# Reading the interface between a minibinder and a Nudix hydrolase domain

The surface covered by the binder is a stretch of the target's β-sheet, together with its N-terminal segment, nearby loops and the beginning of a helix. The target is a Nudix hydrolase domain-containing protein from Haloferacales, and the sequence may be just one domain of it.

Target sequence: MSRPPTLTFAAGGLLHRDDGRLCLVHRPRYGDWSLPKGKLEPGETLVETAVREVREETRCAVDCGGFAGRYEYRVPDDAGTRSGPKGVFLWHMRVADERPFEPDGEVDARRWVTPAEALDRLTYETERALVRRAFELND

Starting minibinder, 74 residues: MEEFEVEVVKGKKVTVLDEELSLEVVDIDEKTGDVDVVITFDDKEVKLRLLGDENSVKIEDDKGNEFVVFRLRR

Predicted starting complex, target first:
């Protein structure tokens, strides 16, 4: 008898700088490059979560634009996170003010890349596919 | 934690939490009992397959510690 799945929600952003580059973040816990995002917190809508997490992880003030897309994945039990599926929702955002980046335990690097470069740098195919769709890239 | 029953019938939709959260049964594999559902929160959709031996899904609400449970009525 399997344990019932628990669905959780996360939100974040495709953060655009004026030169058209996107912000990717490196997470030392997973050793990965990903889009800035995080879990829904009490009392937030998904877009409020997205703005908060992008601000926190990128050290940027942002103007939130339109919805960019969604993806789903399962979180492994052994990663110290809740078992079950995770729904991730992303908005297009523009940099309103880029502050100096200071690494912390959750995010230790920030990189500005073109959307095409993001396809090479992002660790996960779900995020690469989202970027590909959002920017109508063929590769 | 609130529980809501959902009949396992293609097209059945249950909406709760003042229309902020819903579950819709979109497909049923009658050989395995697997059920494809679409769960909508804050106007955004997540697809989930519930296996034939899974008779519920728990959803963490936007308050963090409360769970909504959709229980499948087979």

All structures and binding outcomes here are predictions, with no experiment behind them. Each variant is compared with the parent sequence, meaning the best design so far. Mutations are always in the binder, and the starting design has no reliably modelled position on the target.

## Binder strand 5 and its neighbours

Problem: What does K44Y, in strand 5, do to the starting design?

Solution: It is predicted to be deleterious. An aromatic ring replaces a flexible, charged side chain, but neither sequence docks reliably, so contacts cannot explain the decline.

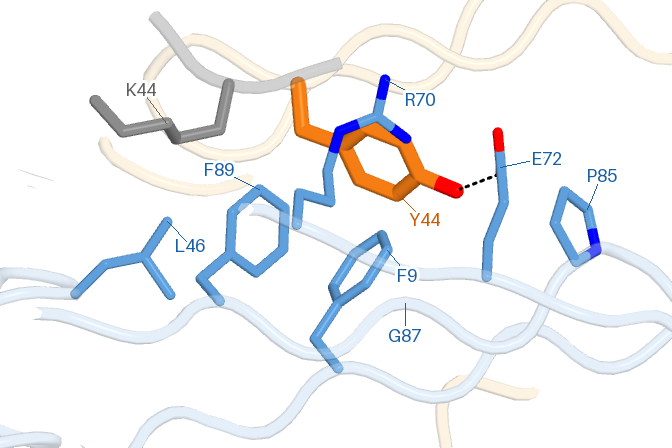
K44Y near target F9, L46 and F89, with the old side chain gray, the new one orange and target residues blue. Dashes in these pictures mark polar contacts in a single prediction; some don't hold up in repeat predictions, and the text doesn't count them.

Problem: How does K44F fare together with E60Q in strand 6?

Solution: The pair is inferior by the score. Each mutation removes a charge, but the binder's placement stays uncertain and their effects cannot be separated.

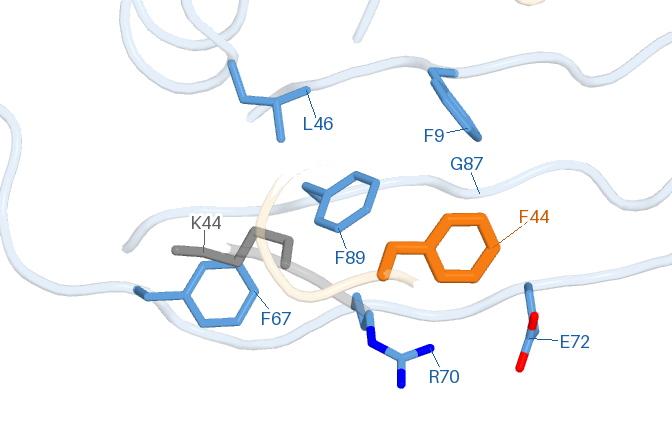
K44F with target residues including F9, F67 and F89.

Problem: What follows from L50S in strand 5?

Solution: Computed binding goes down. A small polar side chain replaces a hydrophobic one, with no dependable model of the complex to show why this matters.

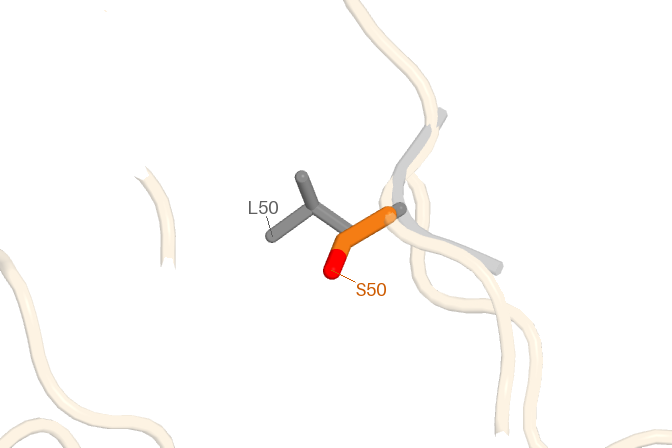
L50S, with the old binder laid onto the new pose and no target residue close enough to draw.

Problem: How does K44M compare with the parent sequence?

Solution: The calculation disfavors it. Methionine keeps much of lysine's length and flexibility without the charge, but the docking remains unresolved and offers no explanation.

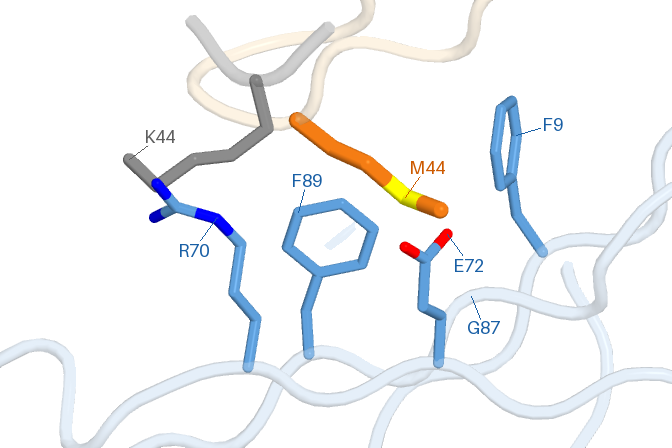
K44M near target R70, E72 and F89, with the old binder laid onto the new pose.

Problem: What is the effect of D42N, in the loop before strand 5?

Solution: It is predicted to be deleterious. The amide preserves aspartate's size and removes its charge, but again there are no trustworthy contacts to compare. The starting design remains the parent sequence.

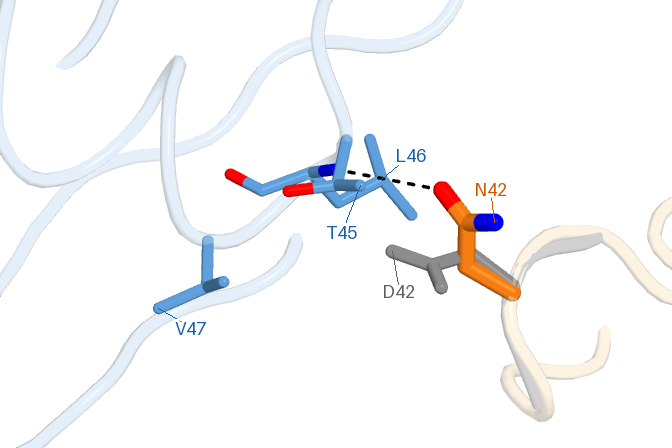
D42N beside target T45, L46 and V47.

## The hairpin of binder strands 5 and 6

Problem: What happens with V57L in strand 6?

Solution: Computed binding goes up sharply, and V57L is carried forward. The binder now takes a well-defined position, with its L57 resting against target P5 in the N-terminal segment. Leucine reaches farther than valine and may meet the nonpolar proline ring more easily. That contact may not account for the whole gain, since the entire interface becomes defined at once.

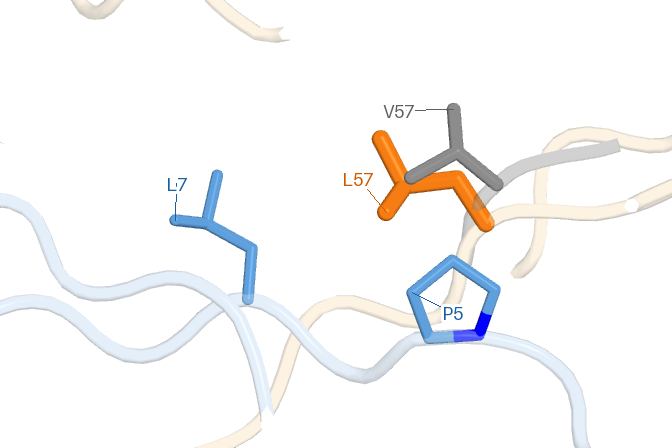
V57L beside target P5 and L7.

Problem: How does the new parent sequence respond to L48F in strand 5?

Solution: The variant is far inferior by the score. Binder L48 lies against target L7 and P85, whereas with phenylalanine the complex is no longer reliably modelled. Both side chains are hydrophobic, so the likely difficulty is shape: a broad, rigid ring may not fit the space that leucine occupies.

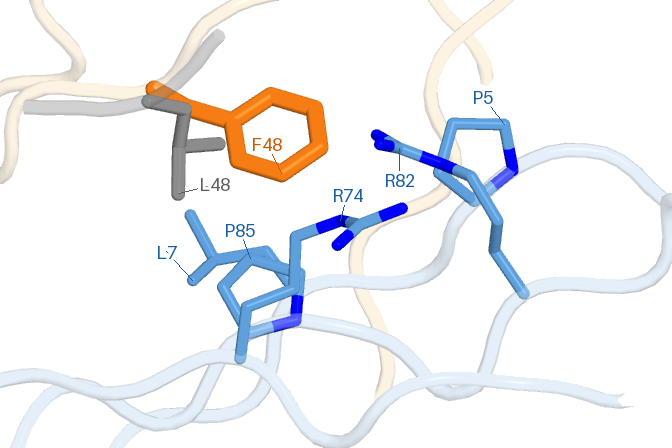
L48F among target residues including L7, R74 and P85.

Problem: What does D62F do in the loop after strand 6?

Solution: It is predicted to be beneficial and joins the parent sequence. Binder D62 touches target K39 but also sits near the like charge of target E41. F62 instead packs against target F9 and L40. The gain plausibly comes from both relieving repulsion and covering a hydrophobic patch.

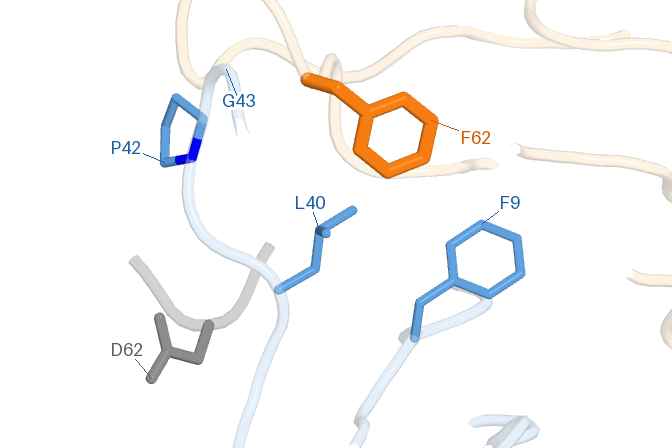
D62F near target F9, L40 and P42, with the old binder laid onto the new pose.

## Binder strands 4 and 6 and their adjoining loops

Problem: What is the result of F41L in strand 4?

Solution: The mutation is predicted to be neutral, and the parent sequence keeps phenylalanine. Binder F41 contacts target F9, L40 and L46, while leucine retains F9 and L46. A smaller hydrophobic side chain appears sufficient, perhaps because binder F62 also covers target L40.

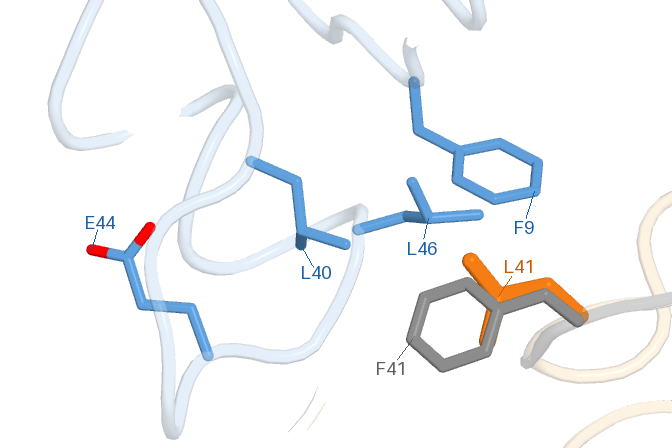
F41L with target F9, L40, E44 and L46.

Problem: How does K63L, in the loop after strand 6, affect the design?

Solution: Computed binding is essentially unchanged, and the mutation is not kept. Neither lysine nor leucine makes a lasting contact with the target. Although this position directly follows binder F62, added hydrophobicity here seems to have nothing to act on.

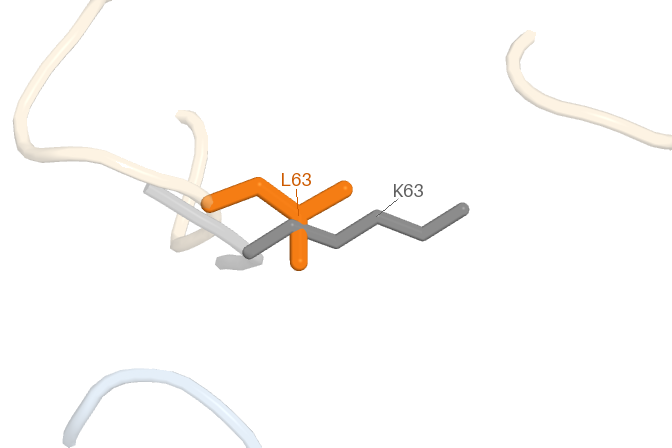
K63L, with no target residue near enough to be drawn.

Problem: What comes of I59G in strand 6?

Solution: The calculation strongly disfavors it. Binder I59 nestles against target L7 and F9, and with glycine the binder loses its defined placement. Removing the side chain probably leaves a hole in the hydrophobic interface. Glycine may also loosen the strand, which β-branched isoleucine tends to support.

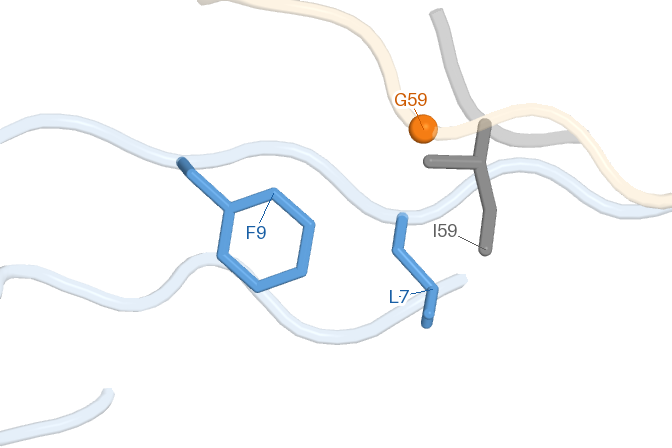
I59G next to target L7 and F9.

## Binder residues along the target's helix and sheet

Problem: What is the outcome of D42L, in the loop before strand 5?

Solution: It is predicted to be strongly deleterious. Binder D42 lies against target T45 and L46 and hydrogen-bonds to the backbone of L46, where a helix begins. Aspartate suits such sites because its carboxylate can accept bonds from exposed backbone NH groups. Leucine cannot, and it holds no stable contact here.

The disturbance spreads: binder K44 leaves target W91, and binder V46 leaves target F9. Binder E54 switches its salt bridge from target R74 to R82, and binder D61 meets target K39. These shifts suggest that D42 helps hold the whole binder in place.

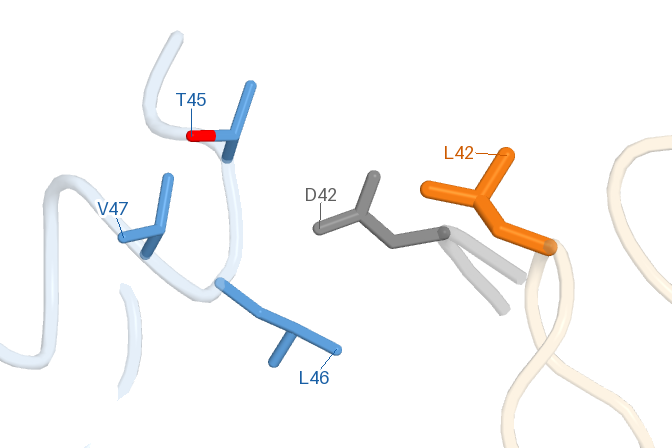
D42L beside target T45, L46 and V47.

Problem: How does K44Y in strand 5 fare when combined with I59V in strand 6?

Solution: Computed binding goes down. Binder K44 stretches across target L46, F67, F89 and W91, a surface suited to the hydrocarbon part of lysine. Tyrosine keeps these partners except F67, while binder V59 still reaches target L7 and F9.

Elsewhere, binder D42 loses target T45 and its hydrogen bond to target L46, and binder F41 trades target L40 for F89. A salt bridge from binder E45 to target R70 and a contact from binder V46 to target L7 appear, evidently without making up the loss. The earlier K44Y result casts suspicion on tyrosine, but it comes from an uncertain complex, so neither mutation can take sole blame.

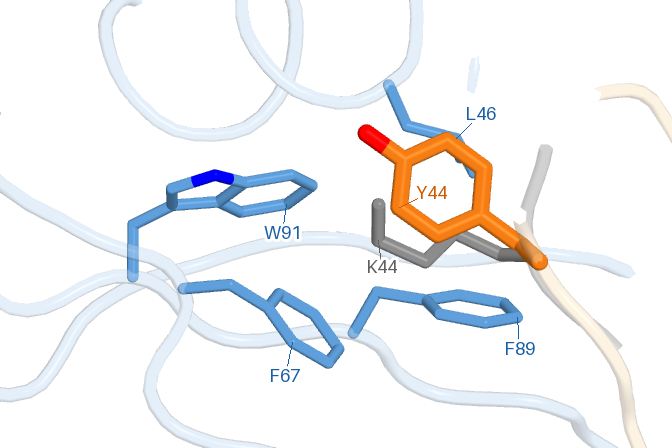
K44Y with target L46, F67, F89 and W91.

Problem: What do V46L in strand 5 and S56A in strand 6 do together?

Solution: The variant is superior by the score, and both mutations enter the parent sequence. Binder V46 contacts target F9, G87 and F89. Leucine keeps G87 and F89, gives up F9, and reaches target L7 and E72. Its extra length may fill the space above G87, which has no side chain. Binder A56 packs against target P4, where serine only grazes P4 and P5. This variant alone cannot divide the credit.

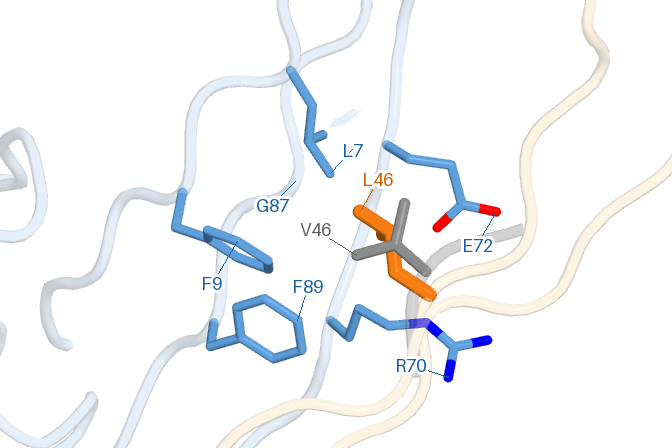
V46L among target residues including L7, E72, G87 and F89.

Problem: What happens when A56S restores serine in strand 6?

Solution: The reversal is predicted to be neutral, and alanine stays. The contact with target P4 fades to a light brush against P4 and P5, at no evident cost. Because binder L46 is still present, this points to V46L as the main source of the preceding gain.

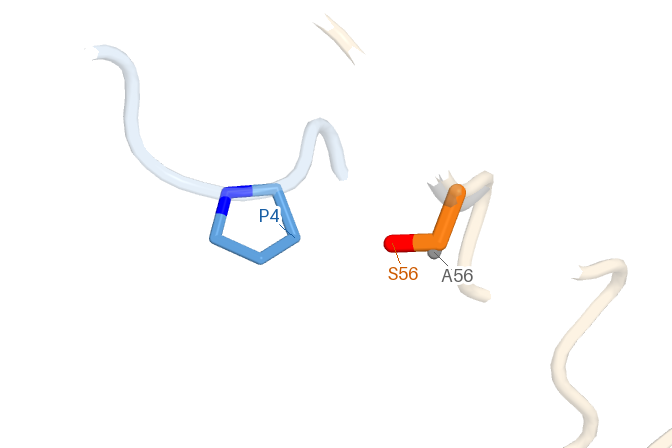
A56S beside target P4.

Problem: How does L46A in strand 5 fare alongside E54W, in the loop before strand 6?

Solution: Computed binding falls steeply. Binder A46 gives up leucine's packing on target L7, E72, G87 and F89, and only skims target F9, R70 and E72. Binder W54 keeps glutamate's contact with target P5 and hydrogen-bonds to the backbone of target R3, but the salt bridge to target R74 is gone. Binder E60 gains hydrogen bonds to target L7 and T8, which do not rescue the variant. Lost packing and lost charge pairing are both plausible causes, and their shares are unknown.

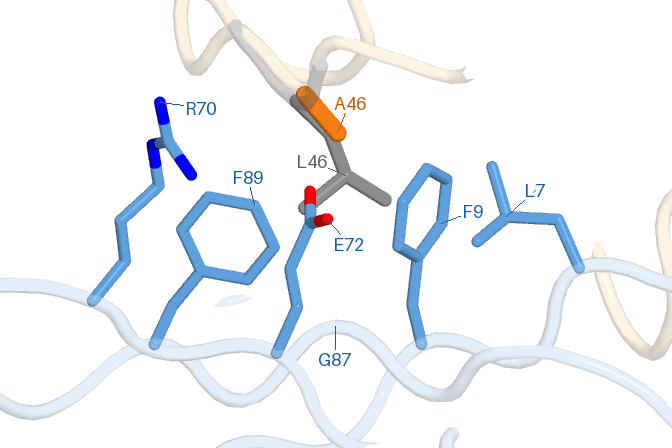
L46A with target residues including F9, R70, E72 and F89.

## The complete interface

The best design carries V46L, S56A, V57L and D62F. It is far superior to the start by the score, and its interface is predicted with confidence.

Final sequence: MEEFEVEVVKGKKVTVLDEELSLEVVDIDEKTGDVDVVITFDDKELKLRLLGDENALKIEDFKGNEFVVFRLRR

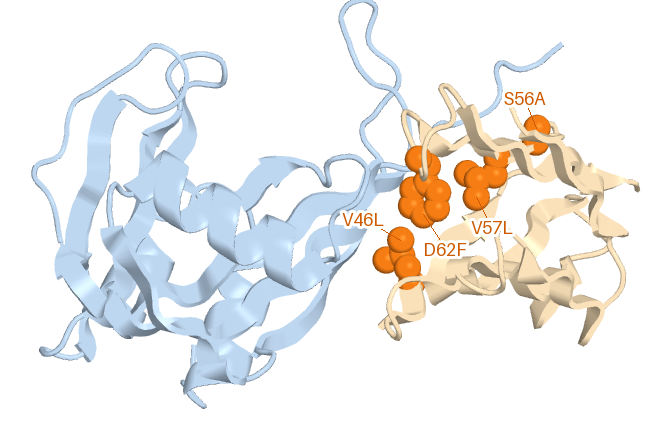
The final complex, with the target pale blue, the binder pale orange and side chains that differ from the start as orange spheres.

## What this target wants

The predictions favor well-fitted hydrophobic side chains around target L7 and F9. That means leucine at binder position 46, over target G87 and F89, leucine at 48, by target P85, and isoleucine at 59. They also favor leucine at 57, against target P5, and phenylalanine at 62, against target F9 and L40. Binder position 41 accepts phenylalanine or leucine, while 56 and 63 are indifferent to the changes tried.

Polar contacts frame this patch in the model. Aspartate is favored at binder position 42, bonding to the start of the target helix, and no variant replacing the long lysine at 44 does better. Binder E54 pairs with target R74, although its contribution is never tested alone. The backbone of binder K58 bonds to that of target P5 and L7, and the backbones of binder E45 and R49 bond to target R70 and R74.

The calculations argue against a bulky ring at binder position 48, glycine at 59, loss of the carboxylate at 42, an acidic residue at 62 near target E41, and shrinking 46 while removing the charge at 54.